Designing a minibinder against a GNAT family acetyltransferase

The target was a GNAT family acetyltransferase: MKKPLIKVPFAFFIRDDTEQIIAGCSGSVMYGSIYTDLLWVHSDYRGKGFGRQLMEKVHDYGREMHCKIATVATMNFQKAKVFYEKLGYKCDLVRPGYVDGATCMFLKKVL

The starting binder was: NEDKDLALQLIEFGLAVFEDMKEEGSEVYKKFPDEIEKAMKDLRAYGEYVEKNDDPTAPEVLDFIRKYAPLINELDVE

A model of the two together, with the target as the first chain:
Amino acid sequence: MKKPLIKVPFAFFIRDDTEQIIAGCSGSVMYGSIYTDLLWVHSDYRGKGFGRQLMEKVHDYGREMHCKIATVATMNFQKAKVFYEKLGYKCDLVRPGYVDGATCMFLKKVL
Amino acid sequence: NEDKDLALQLIEFGLAVFEDMKEEGSEVYKKFPDEIEKAMKDLRAYGEYVEKNDDPTAPEVLDFIRKYAPLINELDVE
């Protein structure tokens, strides 16, 4: 017996005065979790807190949707690991076996 | 409808990402110029098609962009 998995996509965008997207994130809500796939800030707009601003929107939305946790996956060598840790994410699972000894880190924040 | 609106916004988002990589001359674009150019072409085509049809859906557009997540997520987000 198979129920359809309800995977509800989300996205949040930040636009400049000309309505051009200068930062954005996207992902899905499923099984009481809000998962972020993508987080991006335009090259001219980095270092200004837009990534944090977007993730605050994700967390607020997750709470509104009654999610218990927010999750992301990142490679151990990526800059984003430190960024998410500053936002209260903690690694709860590490998958080894990637090239050159790299690991995939699964990060979780309790909402 | 809400799915069509989200699909169009995701297409716009993907184009913004890839166009910035190209204009900045990012290392990602230098390594994979043909792949990024094709992604932009496909996203533009999706935009025209979505307006006339209910396809691709927002999840399908997200899945398309998600193939490039390793490249996108190497960028600084602070």

All structures and binding outcomes here were computed predictions, not laboratory measurements.

The first trial was V17I+P59L. The binder's Val17, in helix 1, lay against target Trp40, and its Pro59, in helix 4, against target Pro9. As modeled, the pair appeared to enhance binding. Ile17 stayed on Trp40 while Leu59 also reached target Lys7, so added nonpolar surface at either site may have helped. This became the template, the design on which further changes were made.

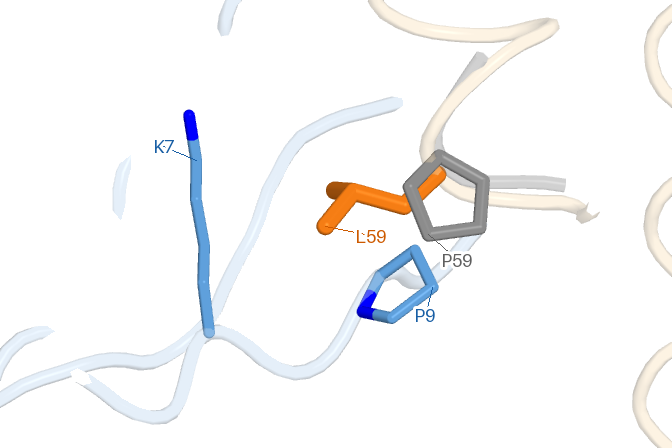
P59L beside target Lys7 and Pro9, with the old side chain gray, the new one orange and target residues blue. Each close-up shows one of several predicted models, with close polar atoms joined by dashes; a bond that most other predictions lack is treated as absent in the text.

Trial 2, L10K+A16S+D20E+E78N, altered Leu10 near target Ala11, Ala16 on target Trp40, Asp20 bonded to target His42 and Ser43, and Glu78 paired with target Lys86. Predicted binding went sharply downward. Glu20 gained a salt bridge to target Arg46, but Asn78 lost the one to Lys86. Polar replacements at 10 and 16 probably suited their nonpolar surroundings poorly.

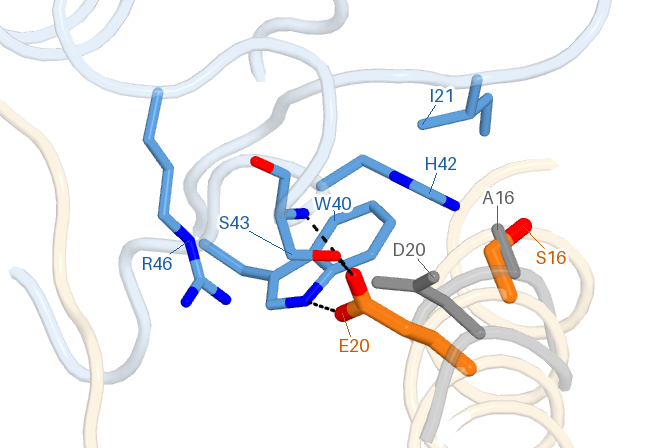
D20E and A16S with target Trp40, His42, Ser43 and Arg46.

Trial 3, L62R+L75G, replaced Leu62, on target Ser26 and Gly27, and Leu75, which grazed target Trp40. Modeled recognition was about equal to the template's. Arg62 paired with target Asp37 but sat near target Lys7, so attraction and repulsion may have canceled.

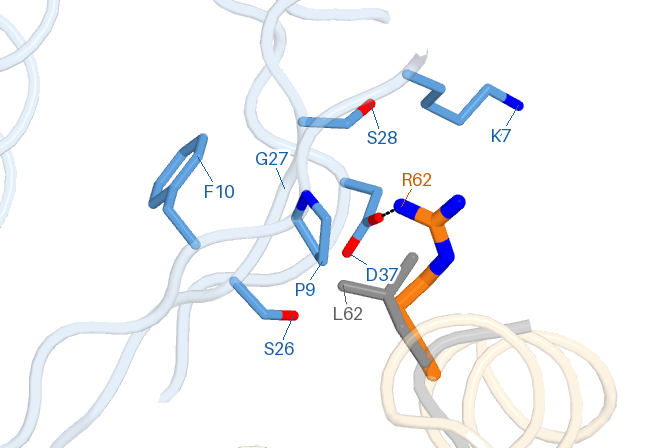
L62R with target Lys7, Gly27 and Asp37.

In trial 4, Q9I+A16V+E24V+E78L, the old residues touched target Phe13, Trp40, Ser43 and Lys86, respectively. The computed verdict was strongly unfavorable. Leu78 lay against target Leu39 and Phe83, but the hydrogen bonds from positions 24 and 78 and the Lys86 salt bridge disappeared. Extra hydrophobic contact apparently could not compensate.

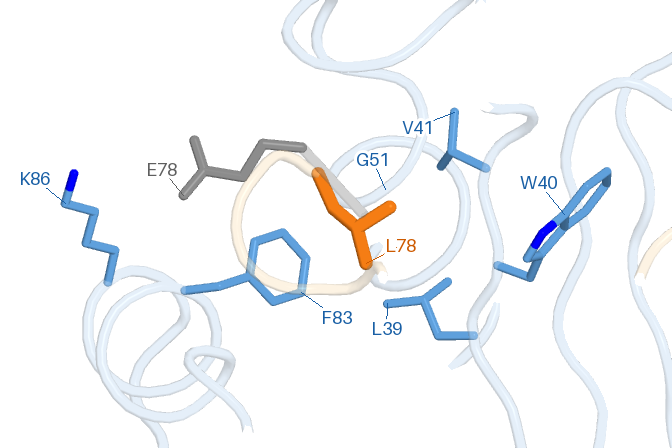
E78L with target Leu39, Phe83 and Lys86.

Trial 5, L59Y+D76I, changed Leu59, on target Lys7 and Pro9, and Asp76, whose backbone bonded to target Arg46. Once both were in, expected affinity was lower. Tyr59 kept the same partners, whereas Ile76 made no lasting contact, suggesting a looser binder tail.

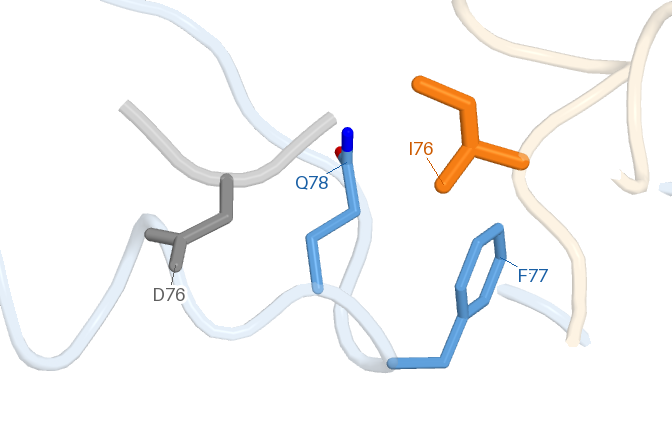
D76I near target Phe77 and Gln78, with the old binder laid onto the new pose.

Trial 6 was G14A+L62Q+I72L+V77F. Gly14 had no stable target partner, while Leu62 touched target Ser26 and Gly27, Ile72 target Leu38 and Trp40, and Val77 target Leu39 and Phe83. The set seemed to leave predicted affinity higher. Gln62 hydrogen-bonded to the Gly27 backbone, and Phe77 additionally reached target Trp40 and Ala80. Either the polar bond or fuller packing could have helped, although neither was isolated. All four changes entered the template.

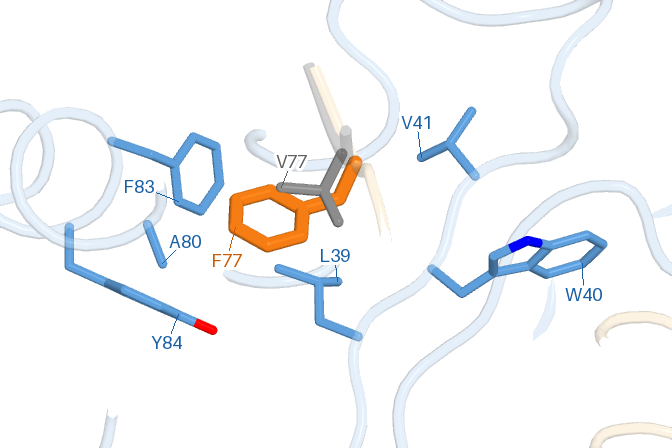
V77F among target Leu39, Trp40, Ala80 and Phe83.

Trial 7, E51R+E78D, changed Glu51, off the interface in helix 3, and Glu78, on target Phe83. In the model, binding appeared essentially unaffected. Asp78 kept Phe83 and bonded to the backbone of target Gly49, so the shorter acid seemed an adequate substitute.

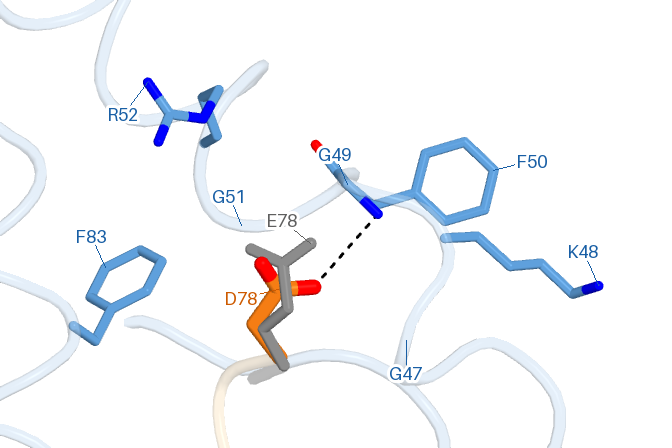
E78D with target Gly49 and Phe83.

Trial 8, L59S+D76P, replaced Leu59, on target Lys7 and Pro9, and Asp76, now salt-bridged to target Arg46 and backbone-bonded to target Val41. Predicted binding moved in neither direction. Ser59 largely let go, but Pro76 kept the Val41 bond and met target Trp40, and binder Asp63 paired with Lys7. These gains may have offset the losses.

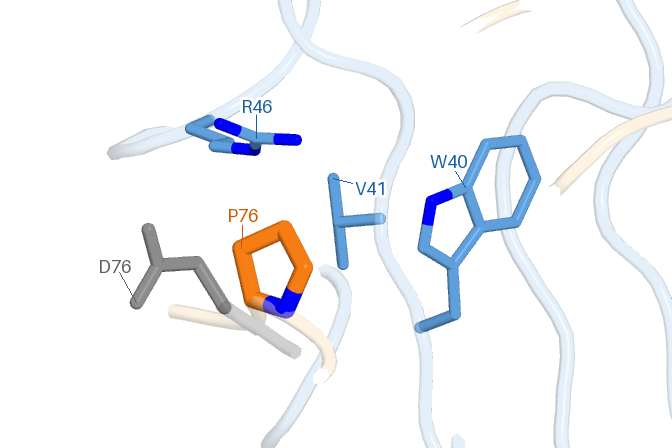
D76P with target Trp40, Val41 and Arg46.

Trial 9, E12Y+I17L+D20S+L72V, altered Glu12, paired with target Arg15, Asp20, bonded to target His42, Ser43 and Arg46, and Ile17 and Leu72, on target Trp40 and Leu38. Modeled recognition was far poorer than the template's. Leu17 and Val72 kept their partners, but Tyr12 disengaged and Ser20 touched only Trp40. Losing both polar anchors was the likely cause.

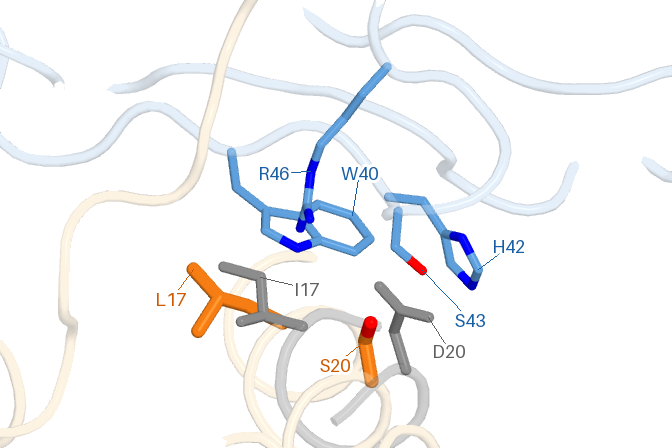
D20S and I17L with target Trp40, His42, Ser43 and Arg46.

In trial 10, D20E+Q62L+D76N+E78D, the old residues engaged target His42, Gly27, Val41 and Phe83, respectively. The predicted verdict was unfavorable. Glu20 preserved the aspartate's network, but Leu62 lost the Gly27 hydrogen bond, and Asn76 and Asp78 mostly left the target. Those losses offered the likelier explanation.

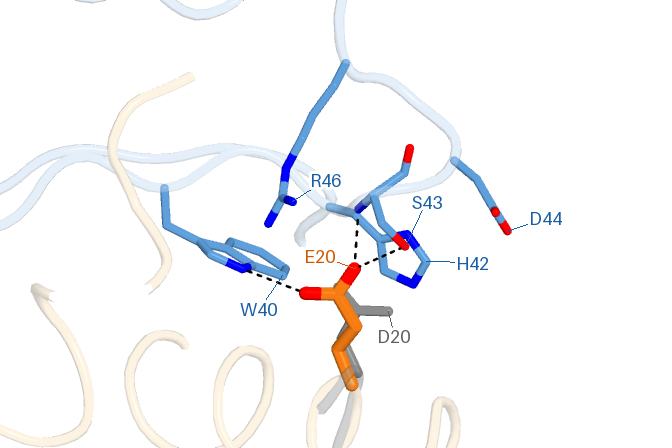
D20E with target Trp40, His42, Ser43 and Arg46.

Trial 11, D20N+N73K, changed Asp20, on the target's His42 loop, and Asn73, which had no consistent partner. With both in place, expected affinity was about unchanged. Lys73 bonded through its backbone to target Gln78. Asn20 retained the hydrogen bonds to target His42 and Ser43 without the Arg46 salt bridge, suggesting that they mattered more than the charge.

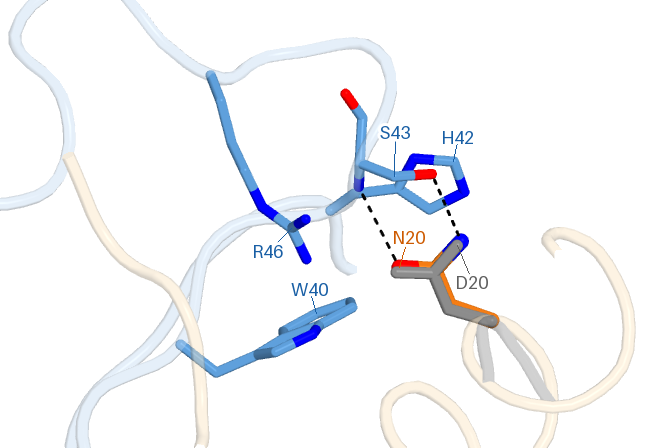
D20N with target His42, Ser43 and Arg46.

Trial 12, L10I+A16L, replaced Leu10, skimming target Ala11 and Ser26, and Ala16, on target Trp40. This seemed to leave computed affinity much lower. Leu16 reached target Ile21, while binder Phe13 lost Ile21 and Ser26, and binder Glu12 lost its bridge to target Arg15. Bulk at 16 may have unseated helix 1.

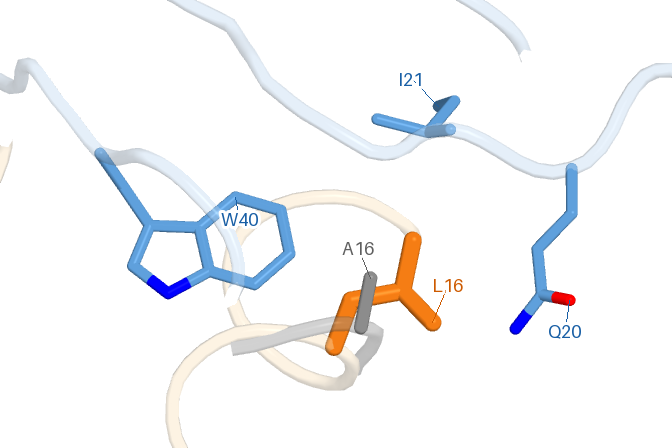
A16L with target Ile21 and Trp40.

Trial 13 was L6Y+L10M+F13A+F77Y. Leu6 touched target Pro9 and Phe10, Leu10 grazed target Ala11, and Phe77 sat by target Trp40. Binder Phe13 spanned target Phe13, Ile21, Gly24 to Ser26, Leu38 and Trp40. Modeled binding appeared severely impaired. Tyr6 and Met10 added contacts, but Tyr77 lost Trp40, and Ala13 kept only target Phe13 and Ile21. Removing the central ring probably left a hollow against the target's sheet.

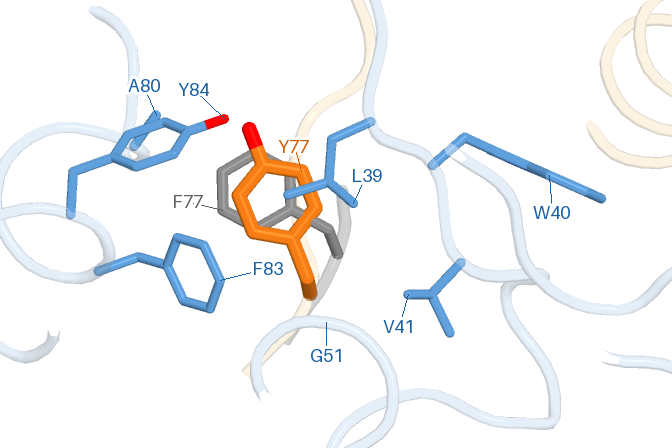
F77Y with target Leu39, Trp40, Ala80 and Phe83.

Trial 14, E24K+N73Q, changed Glu24, brushing target Ser43 and Arg46, and the unengaged Asn73. Predicted binding stayed roughly level. Lys24 formed a salt bridge with target Asp44, and the Gln73 backbone bonded to target Gln78. Such peripheral bonds may add little because water competes for them.

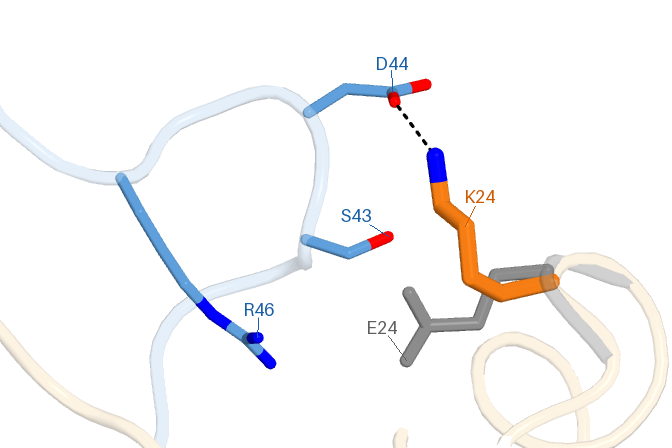
E24K with target Ser43, Asp44 and Arg46.

In trial 15, Q9E+E12R+I17F+L75V, Gln9 had touched target Phe13, Glu12 target Arg15, and Ile17 and Leu75 target Trp40. Computed recognition fell far below the template's. Glu9 took over the Arg15 bridge and Phe17 reached target Leu38, but Arg12 hardly engaged and Val75 left Trp40. A positive charge in place of Arg15's partner may have contributed.

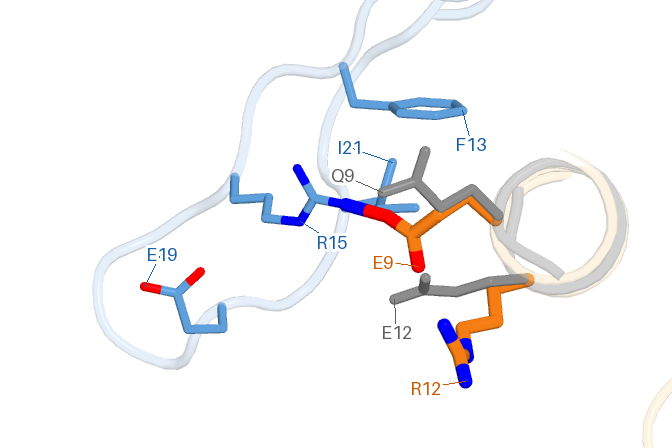
Q9E and E12R with target Phe13, Arg15 and Ile21.

Trial 16, N53Y+L59S+Q62L+E78N, replaced the noncontacting Asn53 and residues touching target Lys7, Gly27 and Phe83, respectively. The modeled verdict was unfavorable. Ser59 kept only target Pro9, Leu62 lost the Gly27 hydrogen bond, and Asn78 traded Phe83 for a backbone bond to target Gly47. Together with trial 10, this hinted that glutamine suited position 62 better than leucine.

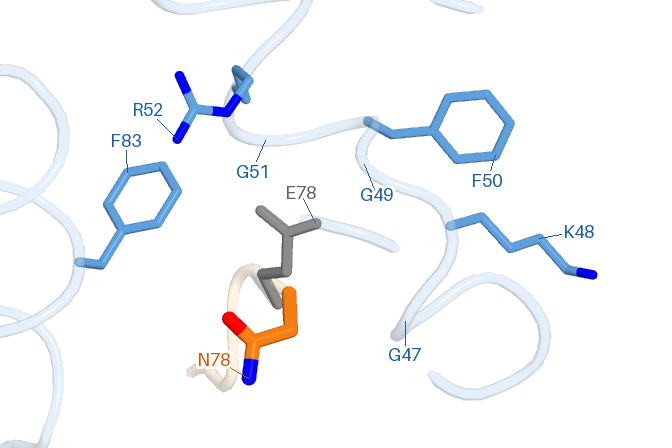
E78N with target Gly47 and Phe83.

Trial 17, L10F+I17S+E24Q+A58K, changed Ile17, on target Trp40, and residues lightly touching target Ala11, Ser43 and Pro9. Once these were in, expected affinity was far lower. Phe10, Gln24 and Lys58 made firmer contact, but binder Leu6 lost Pro9 and binder Phe13 lost target Cys25 and Ser26. The new bulk may have displaced them, and little Ser17 probably covered Trp40 poorly.

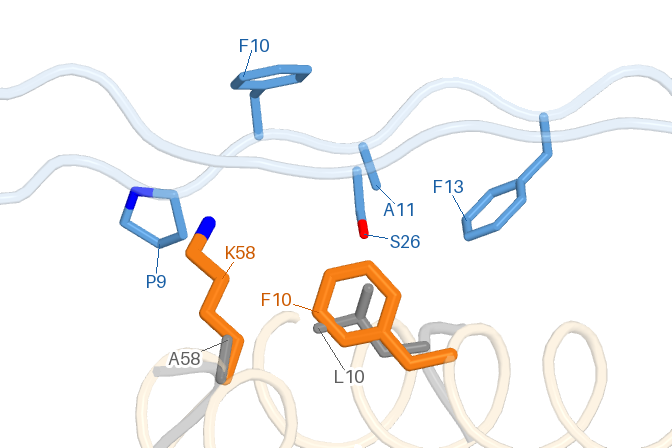
L10F and A58K with target Pro9, Ala11, Phe13 and Ser26.

Trial 18, L59I+I65V, altered Leu59, on target Lys7 and Pro9, and Ile65, just reaching target Leu38. The pair seemed to leave predicted affinity lower. Ile59 kept both partners and Val65 gave up only that marginal touch, so the contacts did not explain the drop.

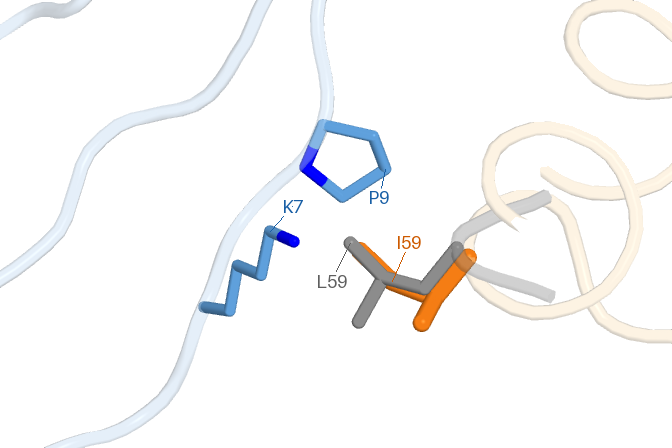
L59I with target Lys7 and Pro9.

Trial 19, L10F+F13Y+F77A+E78Q, replaced Leu10, near target Ala11, binder Phe13, on the target's sheet, and Phe77 and Glu78, both on target Phe83. As modeled, the set appeared to impair binding. Phe10 packed more widely and Tyr13 added hydrogen bonds to the backbone of target Gly24, Leu38 and Trp40. However, Ala77 kept only target Leu39 and binder Gln78 left Phe83, so the weakened tail plausibly outweighed any gain.

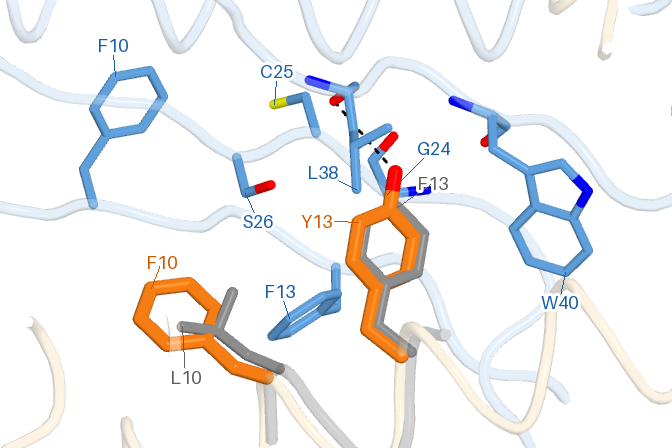
F13Y and L10F with target Phe10, Gly24, Ser26, Leu38 and Trp40.

The best design was the template from trial 6, carrying G14A+V17I+P59L+L62Q+I72L+V77F. Its interface was confidently modeled, and it was predicted to bind far better than the starting binder.

Its sequence was: NEDKDLALQLIEFALAIFEDMKEEGSEVYKKFPDEIEKAMKDLRAYGEYVEKNDDPTALEVQDFIRKYAPLLNELDFE

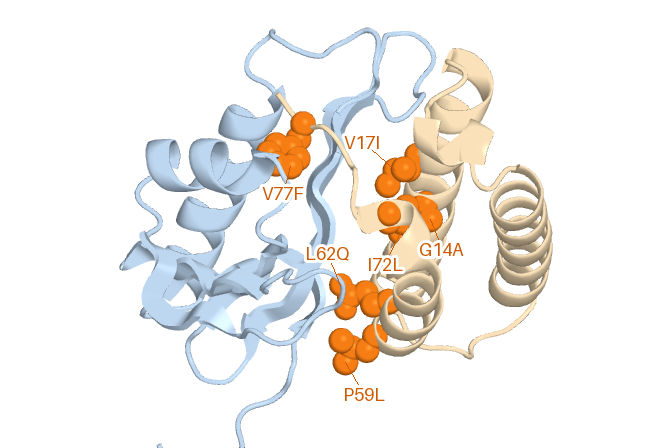
The final complex, with the target pale blue, the binder pale orange and side chains that differ from the start as orange spheres.

The predictions favored a binder that covered the target's sheet around Leu38 and Trp40 with nonpolar side chains: an aromatic ring at 13, a small alanine at 16, isoleucine at 17 and leucine at 72, with Phe77 reaching target Leu39 and Phe83. Around this core they favored an acid at 12 for target Arg15, aspartate or asparagine at 20 for target His42 and Ser43, glutamine at 62 for the target's Gly27 backbone, and a residue at 76 that kept its backbone bonded to target Val41. They disfavored shrinking binder positions 13 or 77, replacing its Leu10 or Ala16, and trading polar anchors for hydrophobic bulk. Because the changes always came in groups, each of these preferences remained an inference.